# Shaping a minibinder against a polyketide cyclase family protein

The target was a Bacteroidota/Chlorobiota group protein annotated as polyketide cyclase / dehydrase and lipid transport, possibly a single domain of it. All structures and binding effects here were predicted by computation, and none was measured.

Target sequence: MKKIETQVVIESDISTVWNLLTDFEKHPDWNPFITSIQGEKAAGKFLSVSIKPPEGKGMTFKPVVLKFEPNKEFRWKGKLGIQGIFDGEHYFILEEVDNNQTKFIHGEKFSGILVYLMGNVLEKTKIGFELMNEALKKQSESLKTASVT

Starting minibinder, 69 residues: MKLLELAKEAARLIIELGYDVNGTVEEIAQSILNTFYYFMPPNSEEAQEYSVRKRAERLIEELERRRAQ

The two are predicted to dock like this:
């Protein structure tokens, strides 16, 4: 098993970050990595998610939600075809740093035979996570600033 | 050798080595090809097939190495 985990500190409160992260209809407007996401926001339910890694074709897949805990954790598990070939458990975790700062943790656990043979794919995936993290940070902080003024 | 037959060779090795994969040789082979194509940049069909073939060959080499251990 291989793991990618990224993080960013967002200068916004946890509910603002959570609401943006989970407002699926808006994802195409701001998210350079998740280009579409739809479905029920509950454990055991399936989503339809379109992901485009940097300089890749991307794919639409149907992961199952493992956790959907408001203001805390959103997690799913998906696969590229048959389970055991290339599988991913994708997660978003929010942690309150203080009342104006949220730590956003964005990671994935990879498993399956092809994980060890596809050298640069994990690097491209990590870059895609970082692009999403910065976009979420910018969007969240822009809403906080607008709210104050 | 056709690309699908190459992927089937990899699939047979995966089954022989006892990896936890449920599917026919054909289903596993197609899943391997789908994964390789997912990460390919937009290119001509010929360039994509060449790159996917090279990845399939490296997969077989790795599986053969693991079988030898």
């Amino acid at each position: 098993m291989k793991k990618i985990e990224t993080q960013v500190v967002i200068e916004s409160d946890i509910s603002t970050v959570w609401n943006l992260l989970t407002d699926f209809e808006k994802h195409p407007d701001w998210n350079p990595f998740i280009t579409s996401i739809q479905g029920e926001k509950a454990a055991g339910k399936f989503l339809s998610v379109s992901i485009k890694p940097p300089e890749g074709k991307g794919m639409t897949f149907k992961p199952v939600v493992l956790k959907f805990e408001p203001n805390k954790e959103f997690r799913w598990k998906g696969k590229l075809g048959i389970q055991g070939i290339f599988d991913g458990e994708h997660y978003f975790i929010l942690e309150e740093v203080d009342n104006n700062q949220t730590k956003f943790i964005h990671g994935e656990k990879f498993s399956g035979i092809l994980v060890y043979l596809m050298g640069n794919v994990l690097e491209k995936t990590k870059i895609g996570f970082e692009l999403m993290n910065e976009a979420l940070k910018k969007q969240s902080e822009s809403l906080k600033t607008a709210s104050v003024t | 050798m056709k690309l699908l037959e190459l992927a089937k060779e990899a699939a047979r090795l995966i089954i022989e080595l006892g990896y936890d994969v449920n599917g026919t040789v054909e289903e596993i082979a197609q899943s391997i090809l789908n994964t390789f194509y997912y990460f390919m940049p937009p290119n001509s069909e010929e360039a994509q097939e060449y790159s996917v073939r090279k990845r399939a060959e490296r997969l077989i080499e790795e599986l053969e190495r693991r079988r030898a251990q």

The binder's three helices met a largely nonpolar surface. From helix 2, S31 hydrogen-bonded to the backbone of target L80 and I82, while T35 and F36 lay against target L114 and M118. In the following loop, Y38 covered target P53, M59 and L80, and F39 reached F86, M118 and V121. Binder I14 and Y19 touched target I113, and L59 and E62 of helix 3 rested on target L117.

Each candidate was made from the current lead, initially this design, and compared with it. Every change refers to a binder residue.

## Candidate 1: Y38A and Q48E

Loop residue Y38 covered target P53, G58, M59 and L80 and shared a backbone hydrogen bond with K57, which Q48 in helix 3 grazed. Predicted affinity was about the same, and the lead stayed. Alanine kept only M59, while E48 formed a salt bridge with target K57. Either the ring contributed little or the charge pair offset its loss.

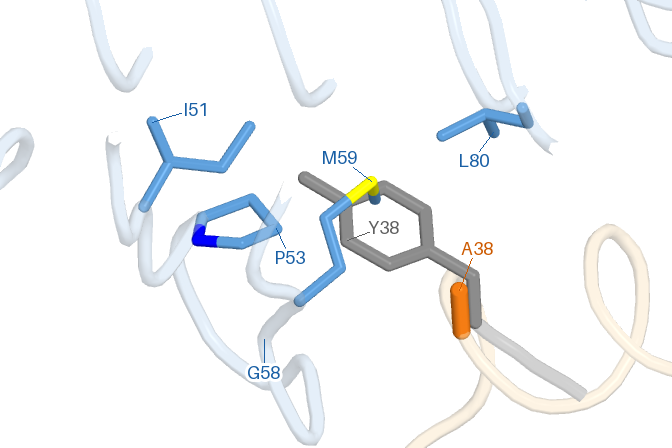
Y38A near target P53, G58, M59 and L80, with the old side chain gray, the new one orange and target residues blue. In every panel, a dashed line is a polar contact in that particular model; only those that persist from model to model count as bonds in the text.

## Candidate 2: Y37E and M40F

Y37, in helix 2, brushed target K57, and loop residue M40 hydrogen-bonded to it through the backbone. The pair was expected neither to help nor to hurt, and was dropped. F40 traded that bond for packing on target M118 and V121, and binder P41 reached target G56, apparently an even exchange.

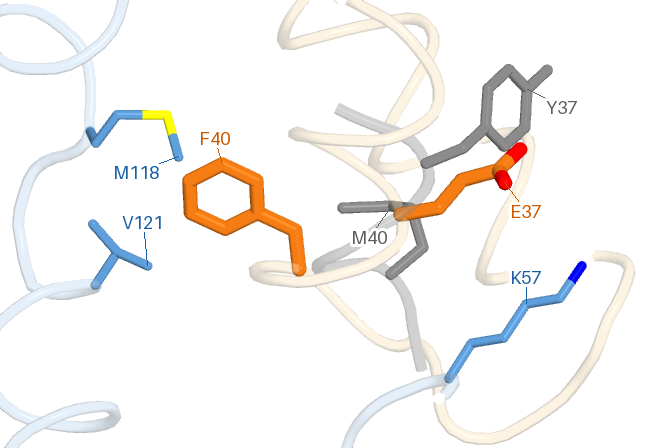
M40F and Y37E with target K57, M118 and V121.

## Candidate 3: F39W and L59I

F39 in the loop lay on target F86, M118 and V121, and L59 in helix 3 on L114 and L117. Predicted affinity held roughly level, so neither change was kept. Tryptophan additionally reached target P53, L80 and K124, while isoleucine lost L114. There seemed to be room for a larger aromatic ring at 39.

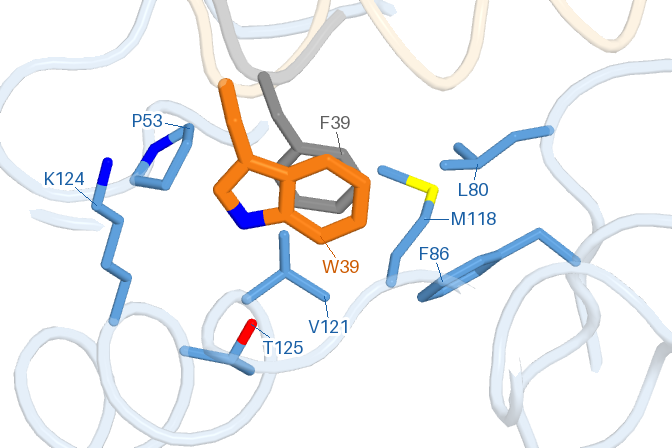
F39W among target P53, L80, F86, M118, V121 and K124.

## Candidate 4: Y50E

Y50, in helix 3, had no lasting contact with the target. The candidate was expected to bind about as well as the lead and was set aside. Glutamate made no steady contact either, so its charge probably had nothing to act on.

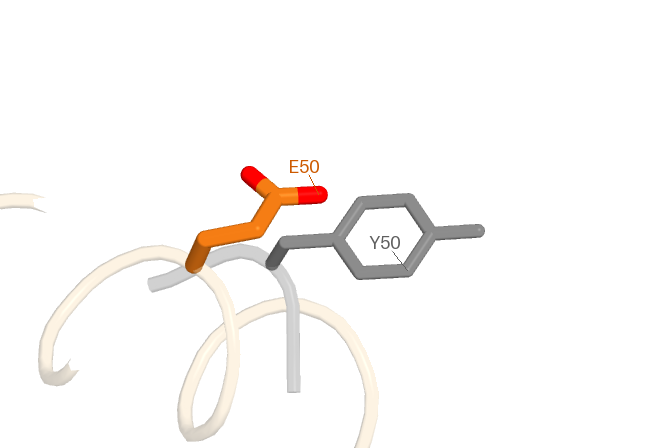
Y50E, with no target residue close enough to draw.

## Candidate 5: L17V

L17, in helix 1, also lay outside the interface. Predicted affinity was essentially unchanged, and leucine stayed. Valine likewise kept clear of the target, and the helix seemed to tolerate the shorter, branched side chain.

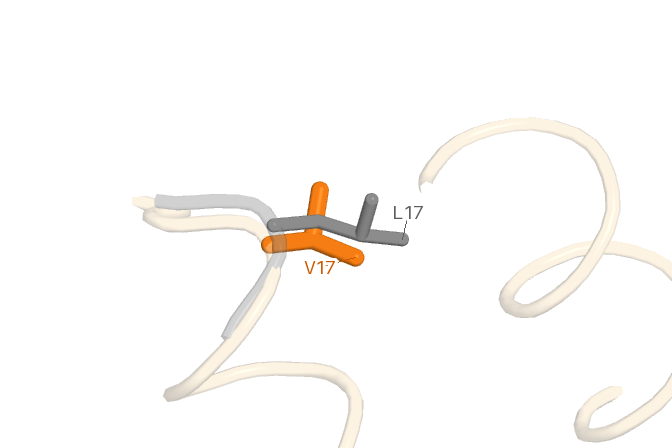
L17V, with no target residue in drawing range.

## Candidate 6: E27L

E27, in helix 2, leaned on target I82. Leucine was expected to make little difference and was not adopted. It touched the same residue, but binder S31 lost its hydrogen bond to target L80. Glutamate's carbon stem may already have supplied enough nonpolar contact.

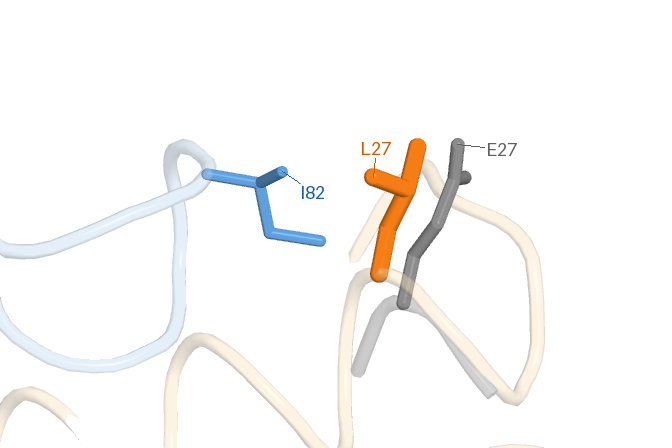
E27L beside target I82.

## Candidate 7: I32P and F36N

Both positions lay in helix 2, where I32 skimmed target I85 and L114, and F36 pressed on L114 and M118. Predicted affinity fell sharply, and the candidate was rejected. It could not be placed reliably on the target. Proline lacks the backbone NH that a helix needs, and asparagine brings a polar group to a greasy patch, so either could have been responsible.

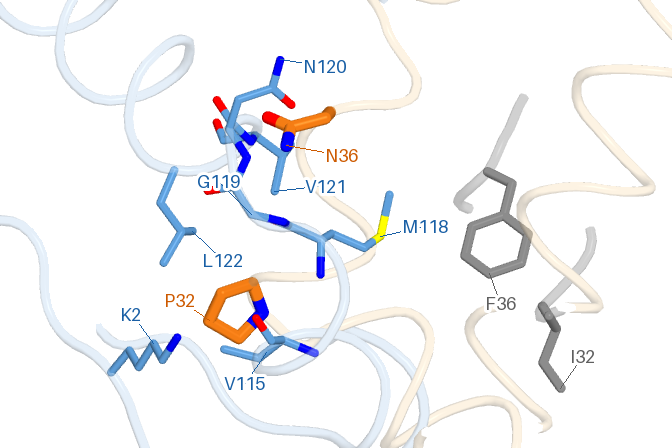
F36N and I32P overlaid on the lead's pose, near target V115, M118, V121 and L122.

## Candidate 8: E62M

E62, in helix 3, rested on target L117. Predicted affinity rose, and this candidate became the current lead. Methionine met the same leucine. A flexible, uncharged side chain probably suited that neighbour better than a carboxylate, which is costly to shield from water.

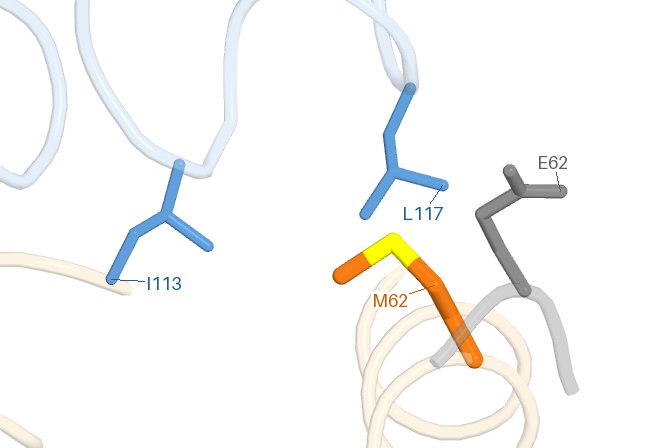
E62M beside target I113 and L117.

## Candidate 9: L3N and Y38I

L3, in helix 1, had no steady target contact, whereas Y38 spanned target I51, P53, G58, M59 and L80 and hydrogen-bonded to the K57 backbone. The candidate was expected to be a stronger binder, and both changes were carried forward. N3 stayed off the target and I38 kept only M59, while binder E27 and M62 lost their packing on target I82 and L117. These losses did not explain the gain, and neither change could be credited alone.

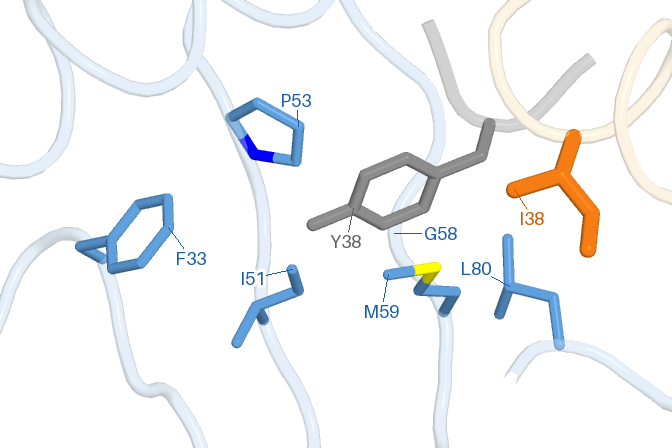
Y38I near target I51, P53, G58, M59 and L80.

## Candidate 10: M40V and Y50E

Loop residue M40 now only brushed target K57, and Y50 in helix 3 remained outside the interface. Predicted affinity hardly moved, so the lead stood. V40 brushed K57 too, and E50 again found no partner, suggesting that neither side chain mattered much.

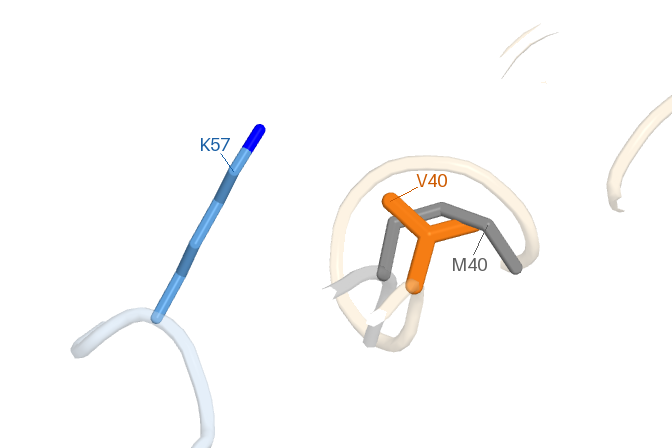
M40V next to target K57.

## Candidate 11: F36L

F36, in helix 2, lay against target L114 and M118. With leucine, predicted affinity was higher, and the change joined the lead. L36 kept L114, binder T35 picked up target M118, and binder E27 and I28 settled on target I82, although F39 lost target F86. A smaller side chain that was still nonpolar, unlike the earlier asparagine, may have let the helix seat better.

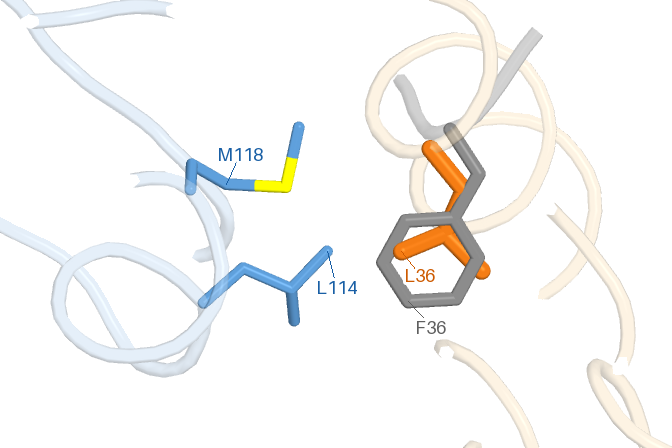
F36L with target L114 and M118.

## Candidate 12: L59F and L63A

In helix 3, L59 sat on target L114 and L117, and L63 grazed I113. The pair was expected to hurt considerably and was discarded. F59 traded L114 for I113, and A63 had no steady contact. Binder T35 lost target M118 and I38 lost F86 and V121, though F39 gained L80, F86 and M118. The bulky ring or the space left by alanine may have disturbed the fit.

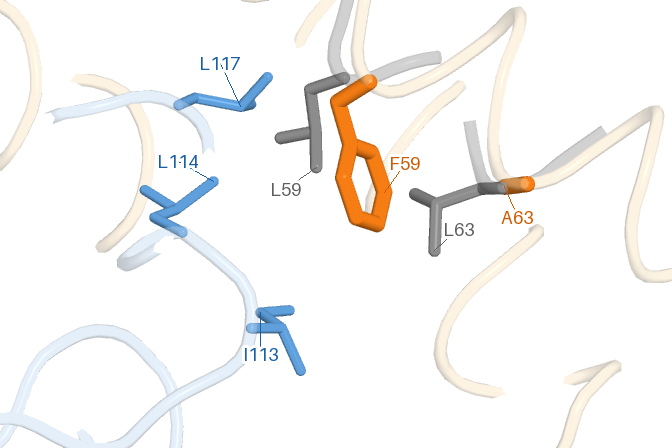
L59F and L63A near target I113, L114 and L117.

## Candidate 13: R55L

R55, in helix 3, made only glancing contact with target M118 and N120. Predicted affinity was much lower with leucine, so arginine stayed. L55 skimmed target L117. Despite some new packing by binder F39 and M62, E27 and I28 came off target I82 and I38 left F86. Arginine's length or charge may have helped position the binder, something its sparse contacts did not reveal.

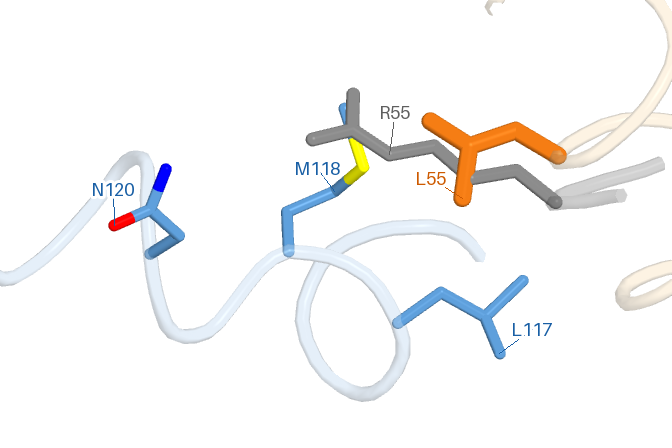
R55L near target L117, M118 and N120.

## Candidate 14: N22H

N22, in the loop before helix 2, just reached target I82. Predicted affinity remained similar, and the change was not kept. Histidine made the same faint contact, probably too peripheral to matter.

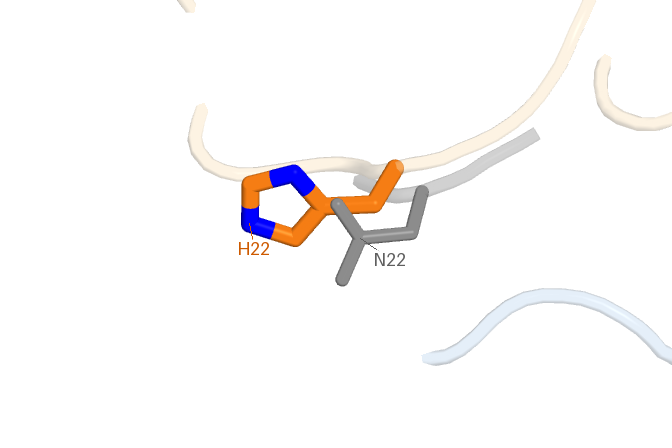
N22H, with no target residue near enough to show.

## Candidate 15: F39L and R55L

Loop residue F39 now covered target I51, P53, M59, V121 and K124, with a backbone hydrogen bond to K124, while R55 in helix 3 grazed M118 and N120. The candidate was expected to be a far weaker binder and was rejected. The binder shifted, placing L39 on target L80, F86, M118 and V121 and L55 on L114 and L117. Binder E27 and I28 left target I82, and S31 lost its bond to L80. Since R55L alone had produced a large predicted loss, the effect of F39L remained unclear.

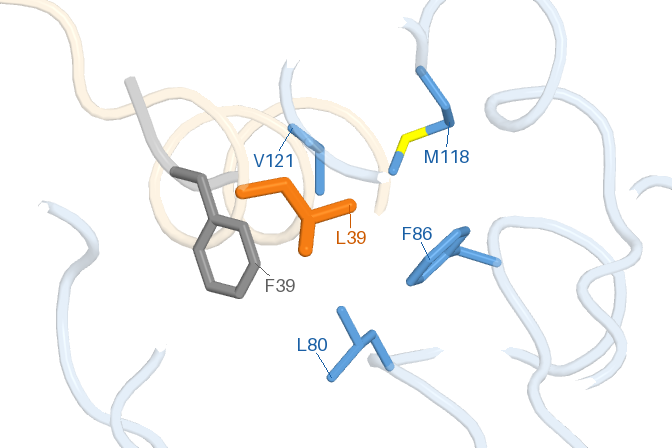
F39L near target L80, F86, M118 and V121, with the old binder laid onto the new pose.

## Candidate 16: I28T and T35I

In helix 2, I28 touched target I82, and T35 nestled against F86, L114 and M118. Predicted affinity fell steeply, and the lead was retained. No dependable binding pose emerged. Threonine at 28 may have weakened nonpolar packing, or isoleucine at 35 may have crowded a snug site, but the two were not tested separately.

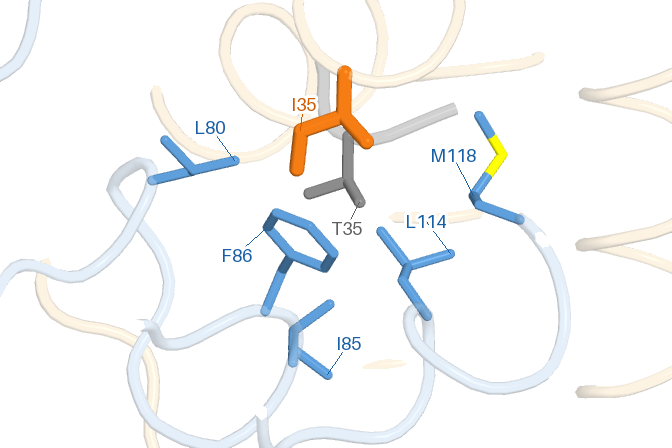
T35I among target L80, I85, F86, L114 and M118.

## What the target wants from a binder

The best design was candidate 11, carrying L3N, F36L, Y38I and E62M. Its predicted affinity was much higher than the starting design's, and its interface was modelled with confidence.

Final sequence: MKNLELAKEAARLIIELGYDVNGTVEEIAQSILNTLYIFMPPNSEEAQEYSVRKRAERLIEMLERRRAQ

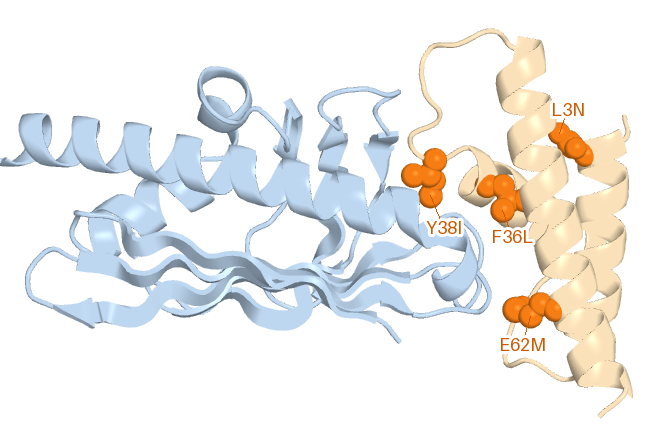
The final complex, with the target pale blue, the binder pale orange and side chains that differ from the start as orange spheres.

The predictions favored mostly nonpolar side chains of well-matched size. Binder helix 2 carried the centre, with I28 and I32 on target I82 and I85, the small S31 hydrogen-bonding to the L80 and I82 backbone, the compact T35 against F86, L114 and M118, and leucine preferred to phenylalanine at 36. In the binder's loop, aliphatic I38 and aromatic F39 together covered target M59, V121 and their neighbours. Binder I14 and Y19 covered target I113, and L59 covered L114 and L117. Methionine was favored over glutamate at 62, although it had no steady contact in the final model.

Extra hydrophobicity was not always rewarded, and the predictions argued most directly against replacing R55 with leucine. They also disfavored, as pairs, proline at 32 with asparagine at 36, threonine at 28 with isoleucine at 35, and phenylalanine at 59 with alanine at 63. The changes tried at binder positions 17, 22, 27, 40 and 50 offered no clear predicted benefit.